# Fitting a two-helix minibinder to a phage repressor

The target was a phage repressor from Comamonadaceae: MAACFNVSMDTLKSAASHSPDGMRDTYASALGDRIRRCRGNLTREEFARRLELHINTVGKFERGLTVPDAFVLLRMAEVGSCQVQWLLTGEEPTPSVPKSIRAIEVGSYVFVPHFDVQLSAGHGVFADVETVIAMRPFDVKFVRQELGISHDDLALVSVVGNSMEPYLRSRDTTLLDRRANDVGAEGIHAIRLDGALMLKFVQRLPGKVLRVSSANQDYAPFEVTGNEEAERDFAVLGRVRWGGVTFN

The starting design was a 63-residue minibinder: MKKKLTKKEKAEKIAEILRKIAEVIEQIELLEKNKTPENEKSIPALVKHLIPLFDQLFDVLKQ

Predicted structure:
Amino acid sequence: MAACFNVSMDTLKSAASHSPDGMRDTYASALGDRIRRCRGNLTREEFARRLELHINTVGKFERGLTVPDAFVLLRMAEVGSCQVQWLLTGEEPTPSVPKSIRAIEVGSYVFVPHFDVQLSAGHGVFADVETVIAMRPFDVKFVRQELGISHDDLALVSVVGNSMEPYLRSRDTTLLDRRANDVGAEGIHAIRLDGALMLKFVQRLPGKVLRVSSANQDYAPFEVTGNEEAERDFAVLGRVRWGGVTFN
Amino acid sequence: MKKKLTKKEKAEKIAEILRKIAEVIEQIELLEKNKTPENEKSIPALVKHLIPLFDQLFDVLKQ
Repeated sequence: MAACFNVSMDTLKSAASHSPDGMRDTYASALGDRIRRCRGNLTREEFARRLELHINTVGKFERGLTVPDAFVLLRMAEVGSCQVQWLLTGEEPTPSVPKSIRAIEVGSYVFVPHFDVQLSAGHGVFADVETVIAMRPFDVKFVRQELGISHDDLALVSVVGNSMEPYLRSRDTTLLDRRANDVGAEGIHAIRLDGALMLKFVQRLPGKVLRVSSANQDYAPFEVTGNEEAERDFAVLGRVRWGGVTFN
Repeated sequence: MKKKLTKKEKAEKIAEILRKIAEVIEQIELLEKNKTPENEKSIPALVKHLIPLFDQLFDVLKQ
């Protein structure tokens, strides 16, 4: 709290009579000032009316005589169009990056995160911001209209190895729909198996069995049952919807 | 080998890059909302500017 204001004579007096109650009174006074600033051009009467509080209650808050509960503070922030963190602490939120990253629509573009396959294998998914190489721009009409994808749970992943030749070759880049992790039809999917991330054909068979196969005939197909999914570290991470696109 | 950033220094650098990214995004969206033949030509250049800002962000995140 002291970092939000210049040191004053009142602050020096509070230090001389130091106590837990003195700290609460100093905070309550600073909060009351921010509540008044949050109210802005509204009269205290109008602010109280929008909060569904008595005008005297708002007056006590602004004078630092009482401290509002969290629900009232959230409503004050809403009514006054201020950030609740600023109201509580006097400090604006510091921008931060979410742990998981999704595609970002900016104007006529969708920026899709391109994940490092080796780093992503350590995380077990194509989602974590720490494993992103770059953000790649796509035309929004291509993504939303031609591919028909209305959500932002998208990833670009590069093909590693030769198991999907001749359909996908090393260096090819594929667009993954991460919400399509429930195999409803046969197609190319990203999977995790025993800590490895790979692209394979995946087909749902009767009895909750998934058939996993490669385009390259040197790789034998196998099946995964519901019990084996839990035991073998197997997951379907999404469906490949497009590949090989490079923007200029 | 580069000097390792403290947790605080890393957070501050990330915040600075995010503010720059937000500014460019706001400019793009404003131009798209008020599109003219003149300002339409500026949009691809602003989009190109986002790419190195994202690269800088991910470089810092990996440190």

All structures and outcomes described here were predicted by computation, and none was verified in the laboratory.

The site was a largely hydrophobic stretch of target strands, including I104, V106, F111 and M135, bordered by loops. The binder's first helix ran from the target's P95–V97 loop past V106 to the turn at G107 and S108. Its second helix lay across the strands, from the target's Y109 to V132. Each step below started from the running best, which was replaced only when a variant improved on it.

## The second helix and the rim of the site

Step 1 made the change K41A, at a second-helix lysine with no lasting target contact. It was predicted to be tolerated, with no real gain or loss. The alanine did not engage the target either, which probably explained the indifference, and the starting design remained the running best.

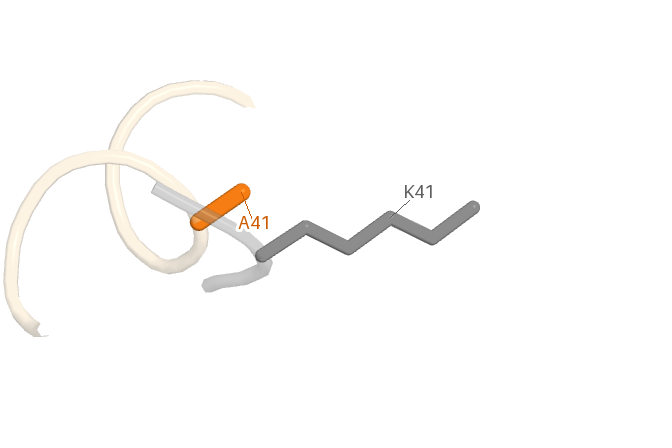
K41A, with the old side chain gray and the new one orange; target residues, blue in the close-ups, were too distant to be drawn here. Only one of the repeated predictions is pictured each time, with dashes for its possible hydrogen bonds; only those that persist from model to model count as bonds in the text.

Step 2 combined S42T, I51V and L61I in the second helix. S42 had no stable partner, I51 grazed the target's F111 and P137, and L61 rested on its V97. The variant was a better predicted binder and became the running best. T42 stayed free and V51 grazed only F111, while I61 kept V97 and also reached the target's V129 and E130. The binder's F58 lost contact with target A134. Isoleucine's branched shape may have fitted better between the two loops, though no change was tested alone.

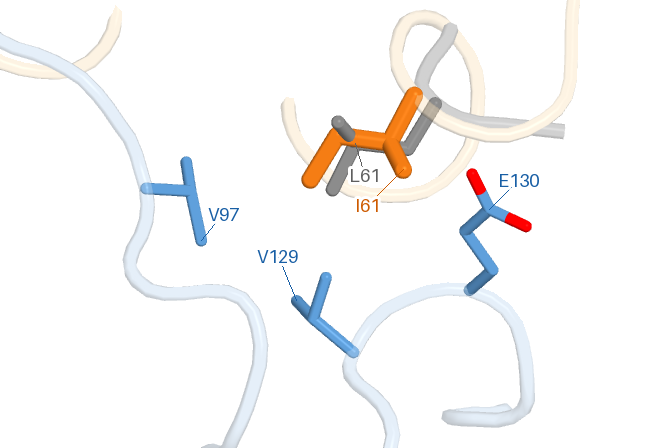
L61I beside target residues V97, V129 and E130.

Step 3 tried R19L in the first helix, where the arginine formed a salt bridge with the target's E92 and lay against its P95. Predicted affinity was about the same, and the change was not kept. Leucine held neither contact, so both seemed dispensable, perhaps because a salt bridge exposed to water often contributes little.

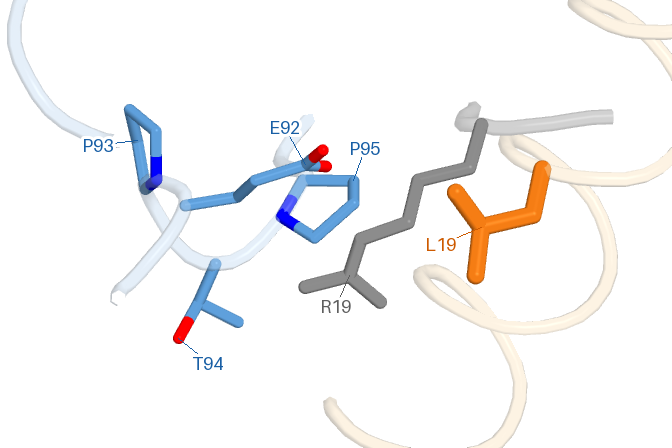
R19L beside target residues E92, P93, T94 and P95.

Step 4 introduced P52K, replacing a second-helix proline that had no regular contact with the target. This was predicted to be advantageous and was carried forward. The lysine found no partner either, but contacts moved elsewhere: the binder's I14, E32 and F58 gained packing against the target's V97, S108 and A134, respectively, while its L18 left the P95–V97 loop. Proline cannot donate a backbone hydrogen bond, so removing it may have allowed a more regular helix.

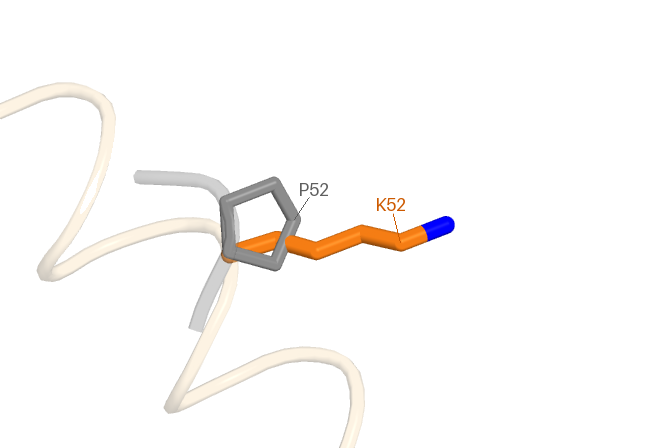
P52K, with no target residue near enough to be drawn.

## The strand surface and the S108 turn

Step 5 brought together E32I, F54L and K62N. E32 had lain against the target's G107 and S108, hydrogen bonding to the serine's side chain and backbone. F54 had covered target I104, F111 and M135, and K62 had hydrogen bonded to the backbone of target V132. Predicted affinity was far lower. The binder could not be placed reliably, so its new contacts were unknown. Lost hydrogen bonds and a leucine too small to replace the aromatic ring were both plausible causes.

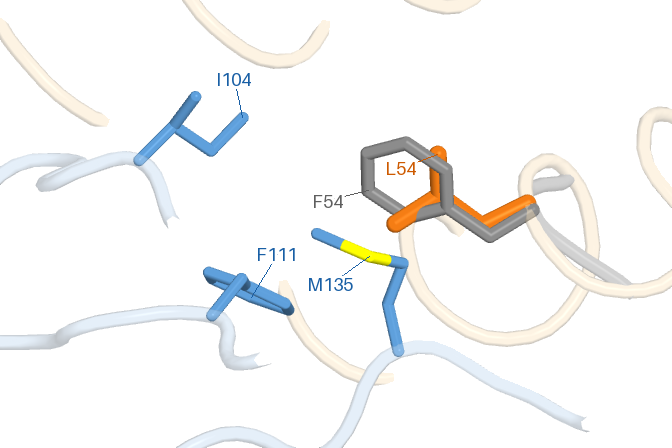
F54L laid onto the earlier design's pose, with target residues I104, F111 and M135.

Step 6 altered the first helix with L18F, I25V and E29Y. L18 had brushed the target's P98, I25 had sat on V106, and E29 had skimmed E105, V106 and G107. The result was a much poorer predicted binder. The pose shifted, with F18 meeting the target's F5 and P98, V25 staying on V106, and Y29 finding no stable partner. The bulky ring at position 18 might have pulled the helix out of its earlier fit, but its effect was not isolated.

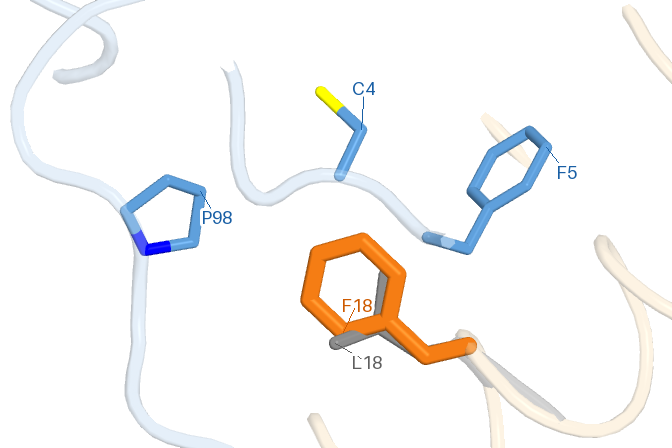
L18F with target residues C4, F5 and P98, the old binder laid onto the new pose.

Step 7 consisted of I14E, E32N and F54V. I14 had touched the target's V97, E32 had held the S108 turn, and F54 had spanned I104, F111 and M135. Together the changes were predicted to be severely damaging. No trustworthy bound arrangement emerged. A charge beside a hydrophobic valine, an altered partner for S108 and a gap left by the ring could each have contributed.

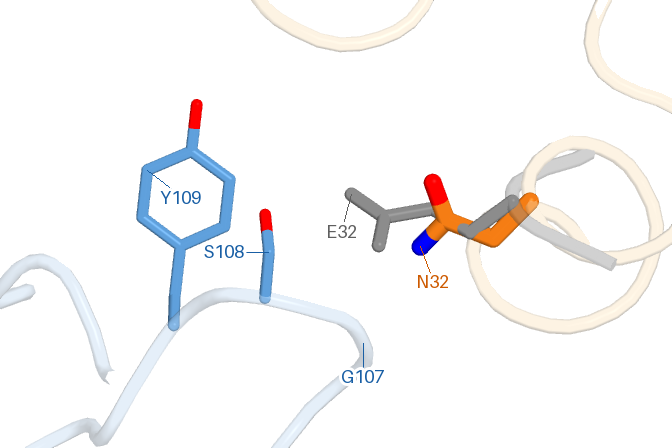
E32N laid onto the earlier design's pose, with target residues G107, S108 and Y109.

Step 8 made E29F, L50F and F54W. E29 had only skirted the target around V106, L50 had bridged V106 and F111, and F54 had lain over I104, F111 and M135. Predicted affinity was lower. F29 made no lasting contact, F50 kept F111 but lost V106, and W54 traded F111 for target I101. The binder's V51 settled onto F111, its L18 returned to P95 and S96, and its I14 left V97. The larger rings seemed to rearrange the packing without improving the fit.

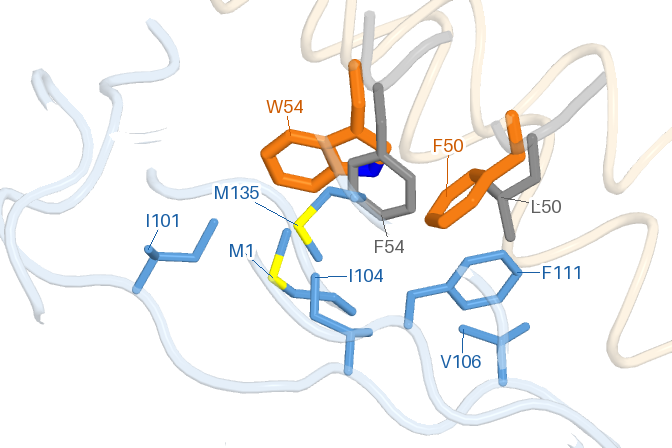
F54W and L50F among target residues including I101, I104, V106, F111 and M135.

Step 9 applied I25L, I28V and E29W around the target's V106, which both isoleucines had pressed against and E29 had lightly touched. This variant was a poorer predicted binder. L25 and V28 still met V106, while W29 found no firm contact. The binder's L18 regained the P95–V97 loop as I14 left it, but E32 lost its packing against S108, and I61 lost target V129. Side-chain shape, as well as hydrophobicity, may therefore have mattered here.

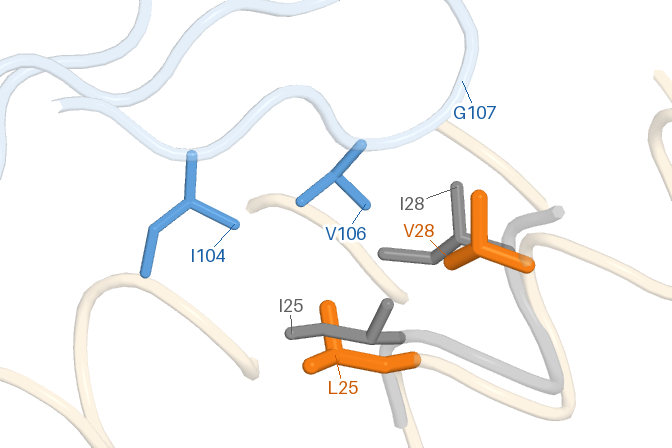
I25L and I28V beside target residues I104, V106 and G107.

Step 10 tested E32D alone, shortening the glutamate that lay against target G107 and hydrogen bonded to S108. Predicted affinity was essentially unchanged, so the running best kept E32. Aspartate retained the G107 contact and the bond to the S108 side chain, but gave up the backbone bond and the packing against that serine. A shorter carboxylate apparently sufficed.

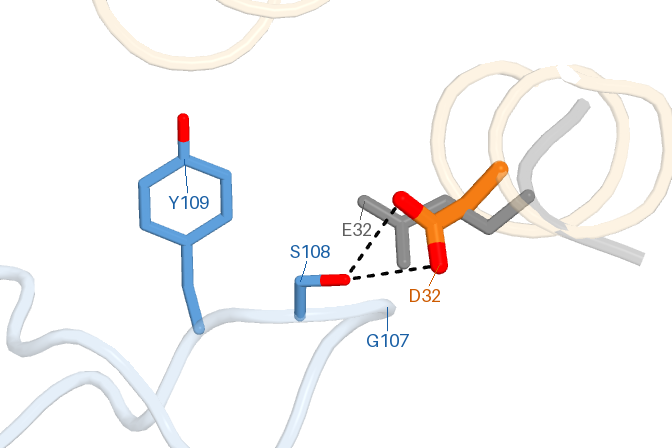
E32D beside target residues G107, S108 and Y109.

## The patch around V132

Step 11 joined I25D, I43M and K62W. I25 had leaned on the target's V106, I43 had just reached Y109, and K62 had bonded to the V132 backbone. The combination was predicted to be highly damaging. Its position on the target was too uncertain to read contacts from. Aspartate would be costly to bury against V106, and tryptophan might not reproduce lysine's hydrogen bond, but neither explanation was tested separately.

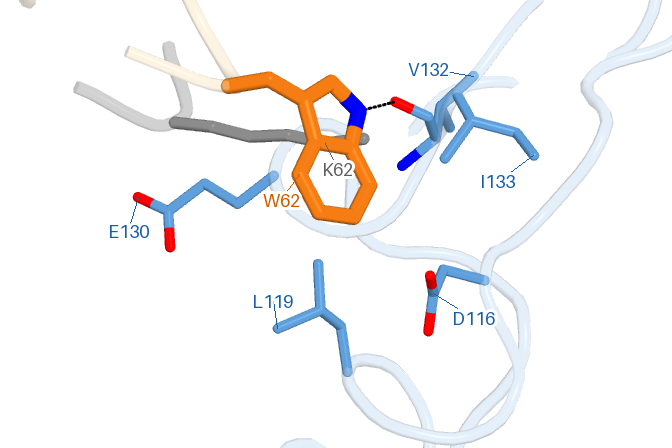
K62W with target residues D116, L119, E130, V132 and I133.

Step 12 made I28P, E32R and F58L. I28 had contacted the target's V106, E32 its S108 turn, and F58 a patch formed by I101, V129, V132, A134 and M135. Predicted affinity fell sharply. P28 and R32 made no lasting contacts, L58 reached only V132 and A134, and the binder's V47 lost target P137. Proline probably disturbed the first helix, while the charge reversal and the smaller side chain at 58 may have added to the cost.

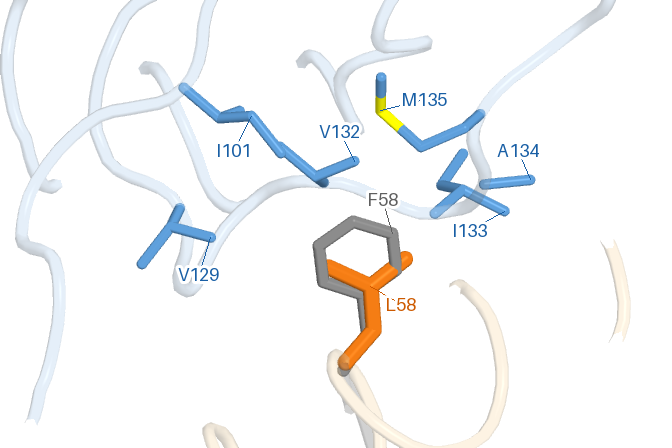
F58L among target residues I101, V129, V132, I133, A134 and M135.

Step 13 combined E32A, L50N and F58Y. E32 had bonded to target S108, L50 had rested on V106 and F111, and F58 had filled the patch around V132. This was a far poorer predicted binder. No dependable pose was found. Alanine's side chain cannot hydrogen bond, and the other changes put polar groups at hydrophobic contacts, so any of them could have been responsible.

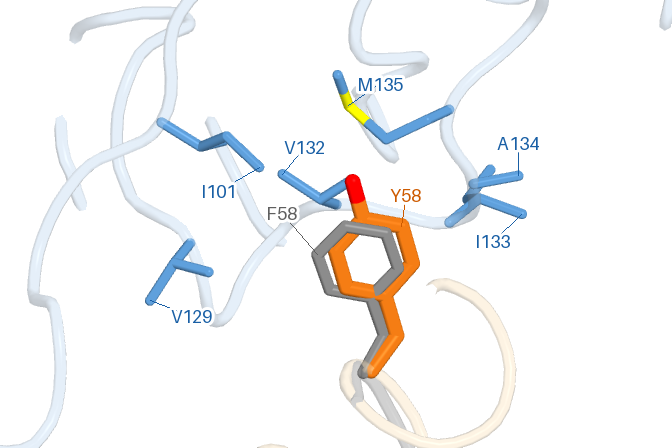
F58Y laid onto the earlier design's pose, with target residues including I101, V129, V132 and M135.

Step 14 grouped E12N, L18F and F58Y. E12 had no stable partner, L18 had grazed the target's P98, and F58 had occupied the V132 patch. Predicted affinity was much lower. N12 stayed free, F18 met target V97, and Y58 kept the patch except for A134. These modest differences did not explain so large a loss. A buried hydroxyl or crowding at position 18 was possible, since each change had also appeared in an earlier, much poorer variant.

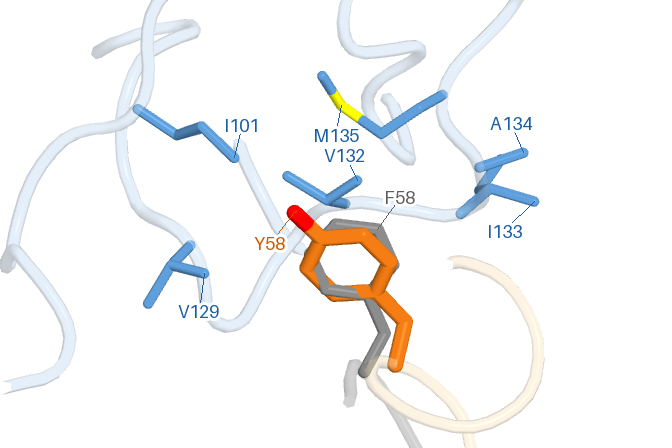
F58Y among target residues I101, V129, V132, I133, A134 and M135.

Step 15 tried A11L, E32D and F58M. A11 had touched the target's P95, E32 its S108 turn, and F58 the V132 patch. The set was predicted to be damaging. L11 moved to target S96, D32 behaved as in step 10, M58 kept only V129 and V132, and the binder's I61 lost E130. Because E32D alone had been tolerated, suspicion fell on the other changes, particularly methionine's thinner coverage of the patch.

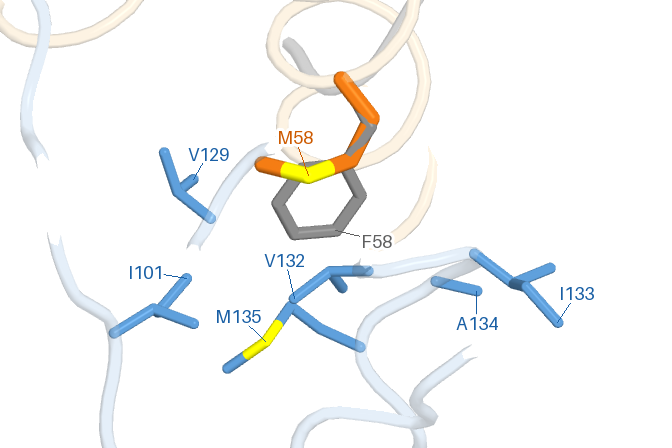
F58M among target residues I101, V129, V132, I133, A134 and M135.

## The S108 turn and the start of the second helix

Step 16 made E32D, P44K and K48A. E32 had held the target's G107 and S108, whereas P44 and K48 had no regular target contact. Predicted affinity was higher, and the variant became the running best. D32 touched G107 and bonded to S108, while K44 and A48 remained unengaged. The binder's L18 gained target P95 and S96, R19 gained P95, and I14 left V97. As E32D alone had been neutral, the benefit probably involved the other changes, perhaps through a steadier helix with a proline removed and an alanine added.

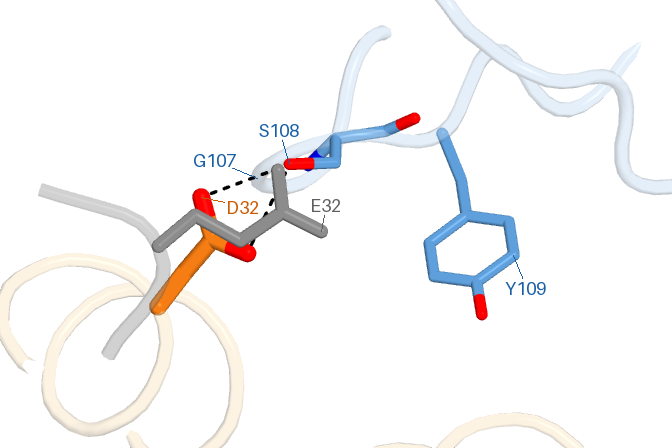
E32D with target residues G107, S108 and Y109.

## The whole interface

The best design overall carried E32D, S42T, P44K, K48A, I51V, P52K and L61I: MKKKLTKKEKAEKIAEILRKIAEVIEQIELLDKNKTPENEKTIKALVAHLVKLFDQLFDVIKQ

It was a far better predicted binder than the starting design, and its interface was modelled with confidence.

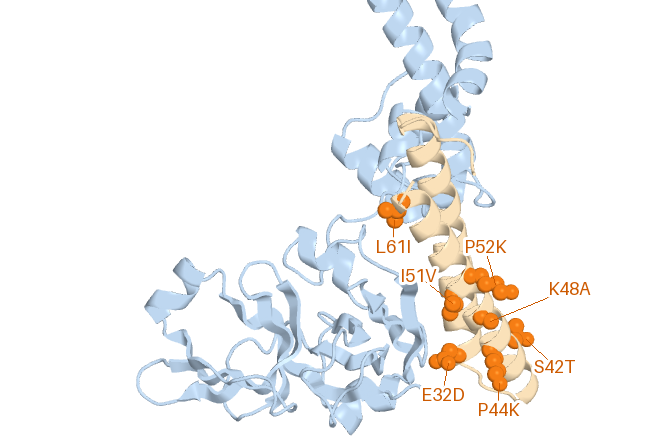
The final complex, with the target pale blue, the binder pale orange and the side chains that differ from the start as orange spheres.

The predictions favored a hydrophobic second helix built around two phenylalanines, F54 on the target's I104, F111 and M135, and F58 in the V132 patch. Aliphatic binder residues surrounded them: V47 and L50 on F111, V51 on P137, and L57 and I61 on V97. In the first helix, the favored design had I25 and I28 against target V106, and A15 and L18 at the P95 loop. At the polar edges, either glutamate or aspartate at position 32 suited target S108, which the binder's K35 also bonded to in the final model, while K62 held the V132 backbone.

Away from the contact face, the predictions favored a second helix without proline, most clearly at position 52. They disfavored variants that put polar or charged groups at hydrophobic contacts, replaced either phenylalanine, removed the acid at 32, placed proline at 28, or added aromatic bulk at 18, 29 or 50. Those changes were tested only in combinations, so the evidence against any single one remained indirect.